Mutations in a minibinder against a bacterial Mth938-like protein

The target was an Mth938-like domain-containing protein from bacteria, and the sequence used may cover only one domain of it.

Target sequence: MSAFIESYSFGNIVIKGNSYNSDVKIINGEVKPNWWRKEGHRLYPEDITDILESDCKVLVVGTGAYGVMKIDPTVEAACQEKGLKLEAYKTSEAVKRFNELMASGEKVAGAFHLTC

Starting binder, a helical design of 68 residues: SRLERFAEEMAERYFEIEELKDEEAFEEFKREAREHAKQLGEEDRREFEMFTAQLIRDLEEFFERLSQ

The site lay in the target's loops. It combined the largely nonpolar surfaces of F10, Y66, V68 and C116 with polar and charged residues such as H41, K70 and K90. All structures and binding outcomes described here were computed by a model that predicts structures, and none was measured.

In helix 1 of the starting binder, A7 rested against target Y66, E8 formed a salt bridge with target K90, Y14 hydrogen-bonded to target H41, and F15 covered target V68 and K70. In helix 3, binder E47, M50, F51, Q54 and L55 lined the nonpolar patch, while D58 hydrogen-bonded to target H41. Each candidate was made from and compared with the baseline, the best design up to that point.

Candidate 1 combined L3A and Y14H in helix 1, and predicted affinity fell. Binder L3 had only grazed target Y66, whereas Y14 had both leaned on target H41 and hydrogen-bonded to it. Both replacements were shorter and may have fallen short of these partners, but the candidate could not be placed reliably on the target, and neither mutation could be singled out.

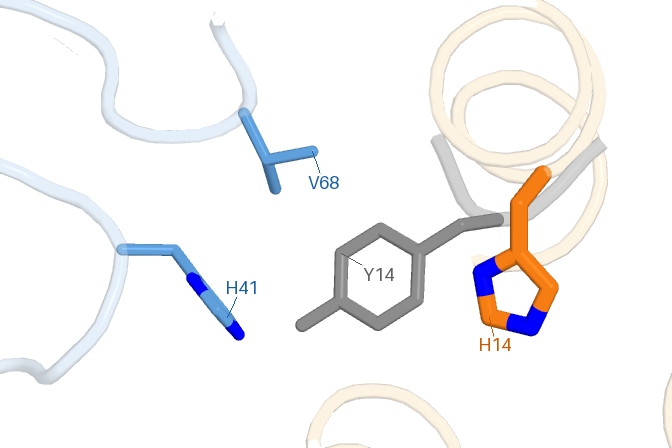
Binder Y14H laid onto the earlier design's pose near target H41 and V68, with the old side chain gray, the new one orange and target residues blue. Throughout, dashed lines are the polar contacts of just the one model drawn; the text goes by what most predictions agree on, which may be fewer bonds.

Candidate 2, E8N, left predicted affinity about the same. The salt bridge from binder position 8 to target K90 became a hydrogen bond from the neutral amide. A polar partner for the lysine seemed to be enough here, even without a charge. The baseline kept E8.

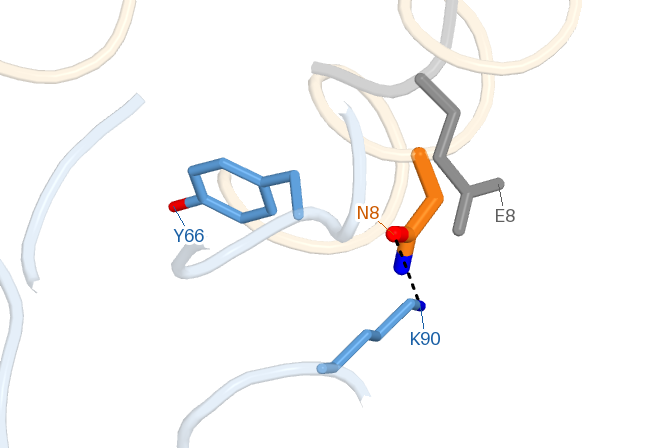
Binder E8N beside target Y66 and K90.

Candidate 3 carried A7K and was predicted to weaken binding. The alanine's methyl group had sat against target Y66. No dependable binding pose emerged with lysine, so its contacts were unknown, but a long, charged side chain plausibly did not fit where helix 1 came so close to the ring.

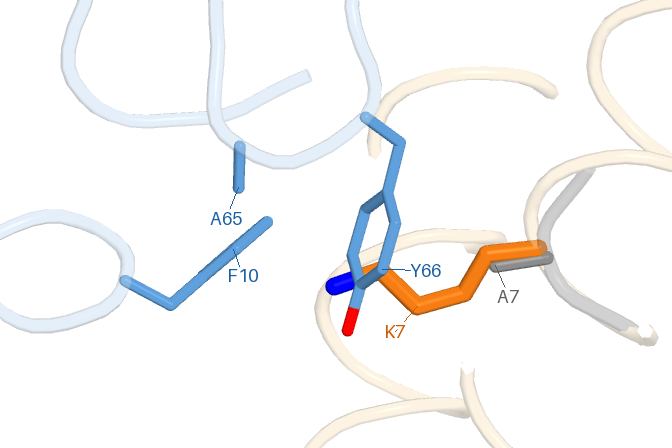
Binder A7K laid onto the earlier design's pose, with target F10, A65 and Y66.

With Q54D in helix 3, candidate 4 showed no clear change in predicted affinity. Glutamine had touched target C116, and aspartate did the same. The shorter side chain brought a negative charge but found no hydrogen-bond partner on the target, and it was not kept.

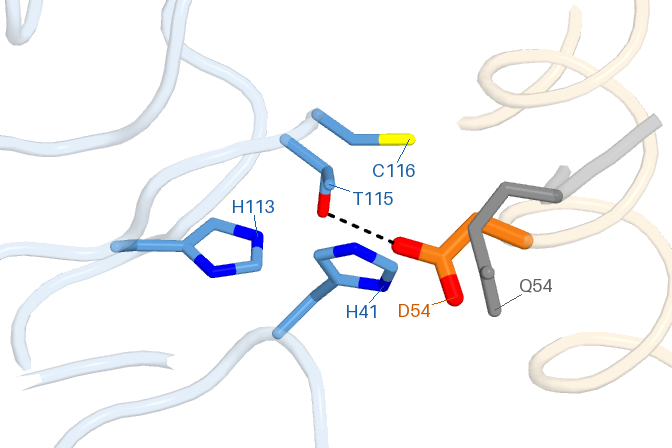
Binder Q54D among target H41, H113, T115 and C116.

Candidate 5 introduced F15E, and predicted affinity held roughly steady. The phenylalanine in helix 1 had lain across target V68 and K70, while glutamate retained only the K70 contact. Either the V68 contact mattered little or an acid near the lysine made up for it, although no salt bridge appeared. F15 stayed.

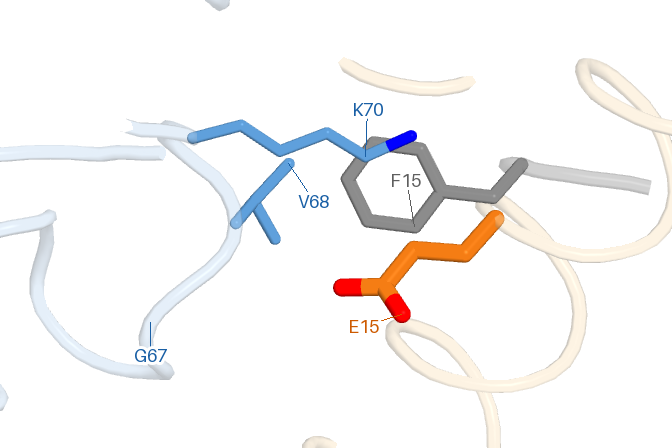
Binder F15E next to target G67, V68 and K70.

Candidate 6 paired Y14Q with L55M, and predicted affinity fell sharply. In the baseline, binder Y14 engaged target H41, and L55 in helix 3 nestled against target V68 and C116. The new complex was too uncertain to read. Losing the aromatic ring, exchanging branched leucine for flexible methionine, or both could have loosened the fit.

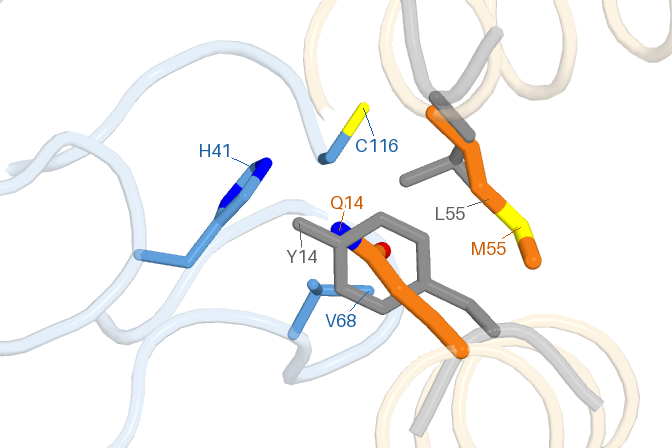
Binder Y14Q and L55M laid onto the earlier design's pose, with target H41, V68 and C116.

Candidate 7 carried Q54E and was predicted to strengthen binding greatly. Where glutamine had only touched target C116, glutamate kept that contact, settled against target H41 and hydrogen-bonded to both H41 and T115. Glutamine had offered the length without the charge, and aspartate the charge without the length, so the site appeared to need both. This candidate became the baseline.

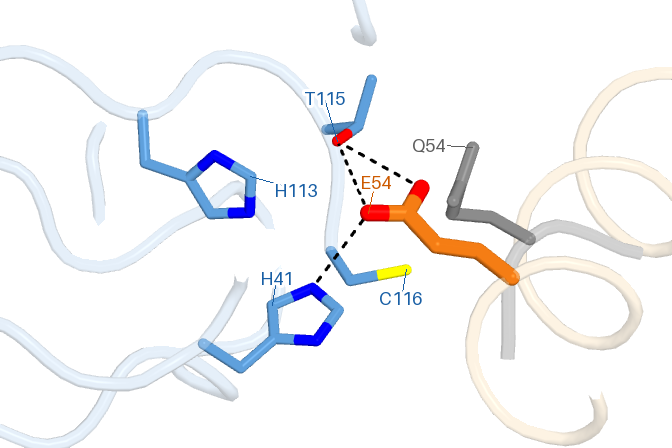
Binder Q54E among target H41, H113, T115 and C116.

In candidate 8, E8N and E54D together lowered predicted affinity. Binder N8 again replaced the salt bridge to target K90 with a hydrogen bond. D54 still touched target C116 but lost the hydrogen bonds to target H41 and T115. Since E8N alone had been neutral earlier, shortening the acid at position 54 was the likelier cause.

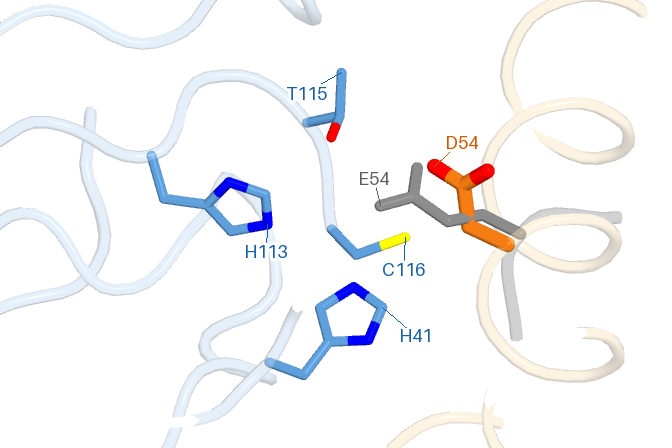
Binder E54D with target H41, H113, T115 and C116.

Candidate 9 combined E8D and K21E, and predicted affinity rose. Aspartate preserved the salt bridge to target K90, and binder position 21, in a loop, had no lasting contact with the target before or after. The contacts therefore did not explain the gain. A less flexible salt bridge or a more negative binder might have helped, but the mutations were not separated. Both joined Q54E in the baseline.

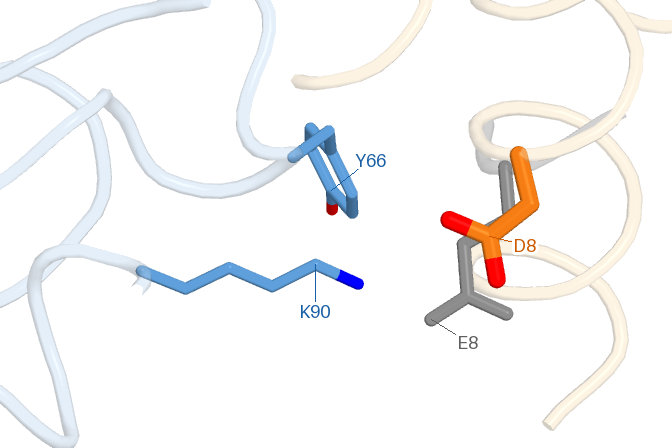
Binder E8D beside target Y66 and K90.

Candidate 10, with E54V and D58S in helix 3, was predicted to weaken binding substantially. Valine still met target C116 but could not reproduce glutamate's hydrogen bonds to target H41 and T115. Serine lost aspartate's hydrogen bond to H41 and scarcely reached it. Stripping both acidic partners from this histidine probably accounted for the size of the loss.

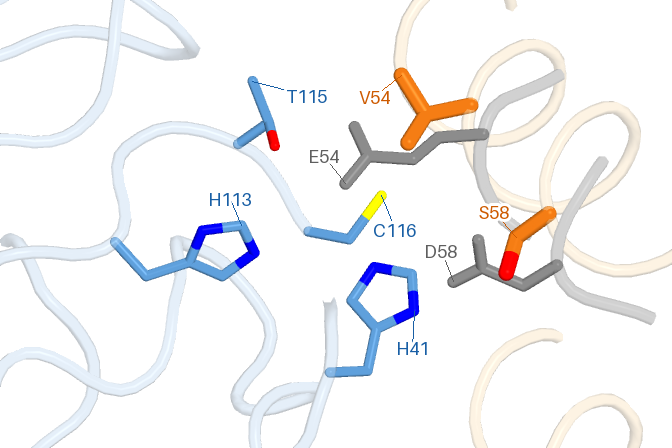
Binder E54V and D58S near target H41, H113, T115 and C116.

For candidate 11, E47V and E54I, predicted affinity dropped steeply. Binder E47 had lain against target F10 and hydrogen-bonded to target Y66, while E54 had bonded to target H41 and T115. The model gave no trustworthy arrangement for this candidate. Neither hydrocarbon side chain could supply those hydrogen bonds, which was a likely reason, though the share of each was unknown.

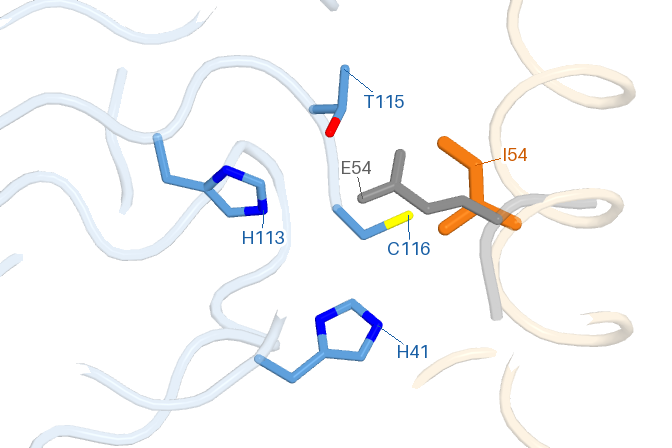
Binder E54I with target H41, H113, T115 and C116.

Candidate 12 brought A11V and E47Q, and a large fall in predicted affinity followed. In helix 1, binder A11 had just brushed target Y66 and V68, whereas valine pressed against Y66. Q47 lost glutamate's hold on target F10 and Y66. Elsewhere, binder D8 lost its salt bridge to target K90 and F51 left target V68, while binder E18 gained a salt bridge to target K70. These scattered changes suggested that the binder had shifted, through added bulk at position 11, the lost anchor at 47, or both.

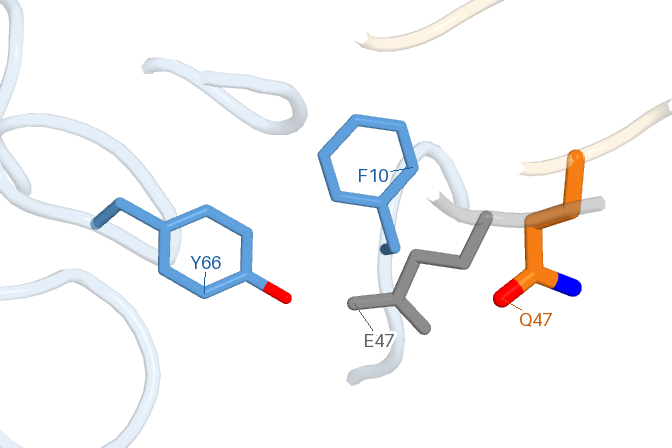
Binder E47Q beside target F10 and Y66.

Candidate 13 contained F15P and F51Y and was predicted to bind far more weakly. Binder F15 had covered target V68 and K70, and F51 had sat among target F10, Y66, V68 and C116. With no reliable pose, the reasons remained conjecture. Proline could have distorted helix 1, and tyrosine could have pushed a hydroxyl into a mostly nonpolar space.

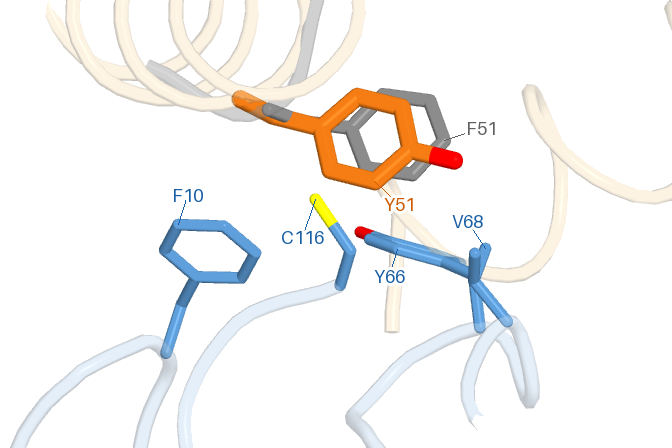
Binder F51Y laid onto the earlier design's pose, with target F10, Y66, V68 and C116.

Candidate 14 joined A7G to E54D, and predicted affinity declined. Without its methyl group, binder position 7 hardly reached target Y66, and glycine may also have made the helix less stable. D54 again kept target C116 while losing target H41 and T115. This agreed with candidate 8, but left the separate cost of glycine unknown.

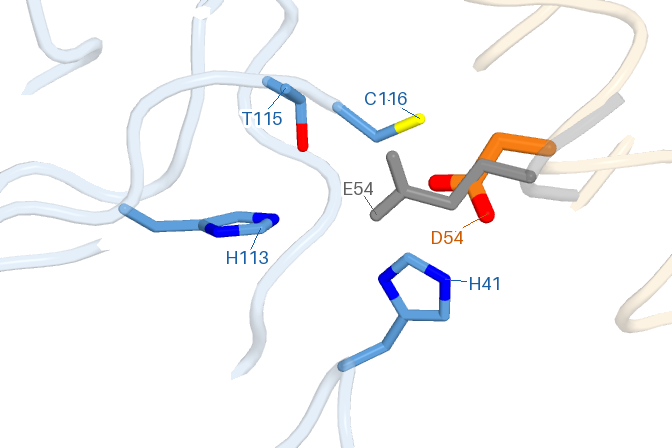
Binder E54D near target H41, H113, T115 and C116.

Candidate 15, F6L with F51M, was predicted to strengthen binding. Binder position 6 in helix 1 made no consistent target contact with either side chain. Methionine at 51 retained target F10, Y66 and C116 and gave up V68, so the contacts offered no obvious reason for the gain. The flexible side chain may have fitted the patch more comfortably, or leucine may have acted within the binder's own fold. Both mutations entered the baseline.

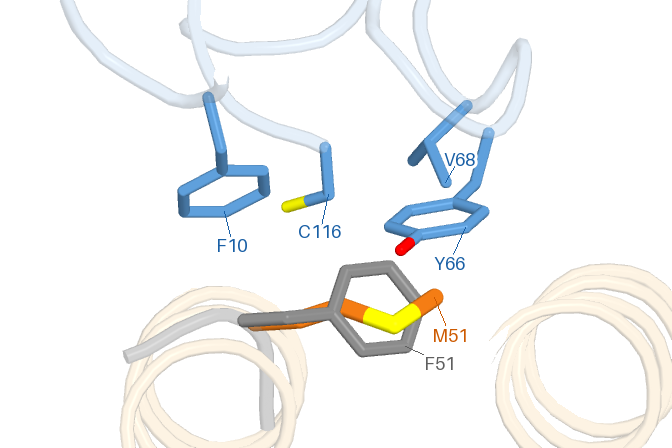
Binder F51M among target F10, Y66, V68 and C116.

Candidate 16 carried L3V alone, and predicted affinity fell markedly. Leucine's faint contact with target Y66 disappeared, and binder E18 formed a salt bridge with target K70. So small a lost contact did not readily explain the result. Valine is less suited to helices and may have disturbed the start of helix 1 or its seating on the target.

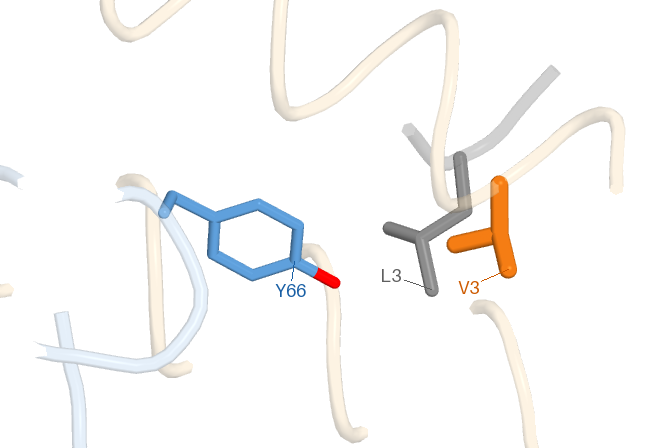
Binder L3V near target Y66.

Candidate 17 combined Y14F and D58H, with predicted affinity essentially unchanged. In this baseline, binder Y14 rested on target V68 instead of bonding to H41, and phenylalanine kept that contact without the hydroxyl. Histidine at binder position 58 touched and hydrogen-bonded to target H41, as aspartate had. Each replacement seemed to do the same job as its predecessor, and neither was adopted.

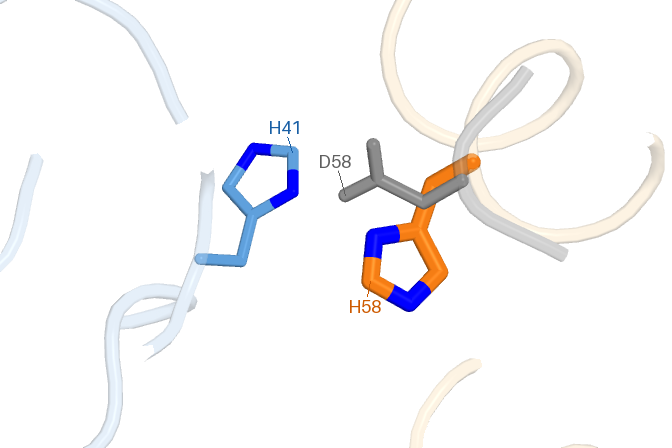
Binder D58H beside target H41.

The best design overall was candidate 15, carrying F6L, E8D, K21E, F51M and Q54E. Its predicted affinity was far higher than that of the starting binder, and its interface was modelled with confidence.

Final binder sequence: SRLERLADEMAERYFEIEELEDEEAFEEFKREAREHAKQLGEEDRREFEMMTAELIRDLEEFFERLSQ

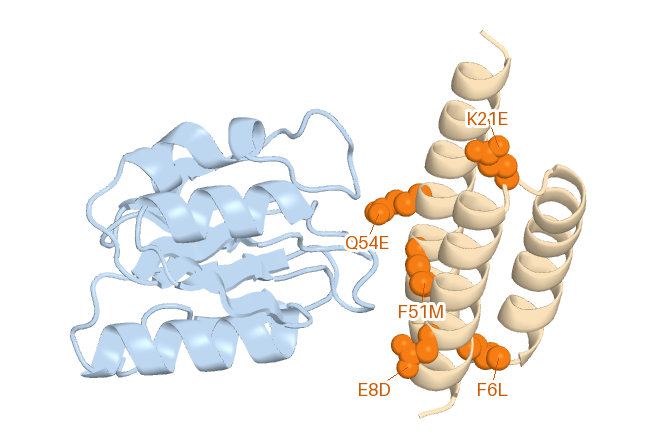
The whole final complex, with the target pale blue, the binder pale orange and the side chains that differ from the start shown as orange spheres.

The predictions most clearly favored glutamate at binder position 54, an acid long enough to reach target T115 and H41. In the final model it hydrogen-bonded to T115 and lay against T115 and C116, while binder D58 supplied the hydrogen bond to H41. Histidine was also tolerated at 58, alongside Y14F. At binder position 8, an acid or an amide could partner target K90, and the best design used aspartate. Glutamate at 47 held target F10 and Y66, and both candidates that replaced it fared much worse, though each carried another mutation.

Against the target's nonpolar patch, the favored binder had small alanines at 7 and 11, leucine at 3, and hydrophobic M50, M51 and L55 along helix 3. An aromatic ring at binder position 14 suited target V68, while position 15 also accepted glutamate. The predictions argued directly against lysine at 7 and valine at 3, and consistently against replacing E54 with a shorter or nonpolar residue. On weaker evidence, from pairs tried only once, they also disfavored glycine at 7, valine at 11, histidine or glutamine at 14, proline at 15, tyrosine at 51, methionine at 55 and serine at 58.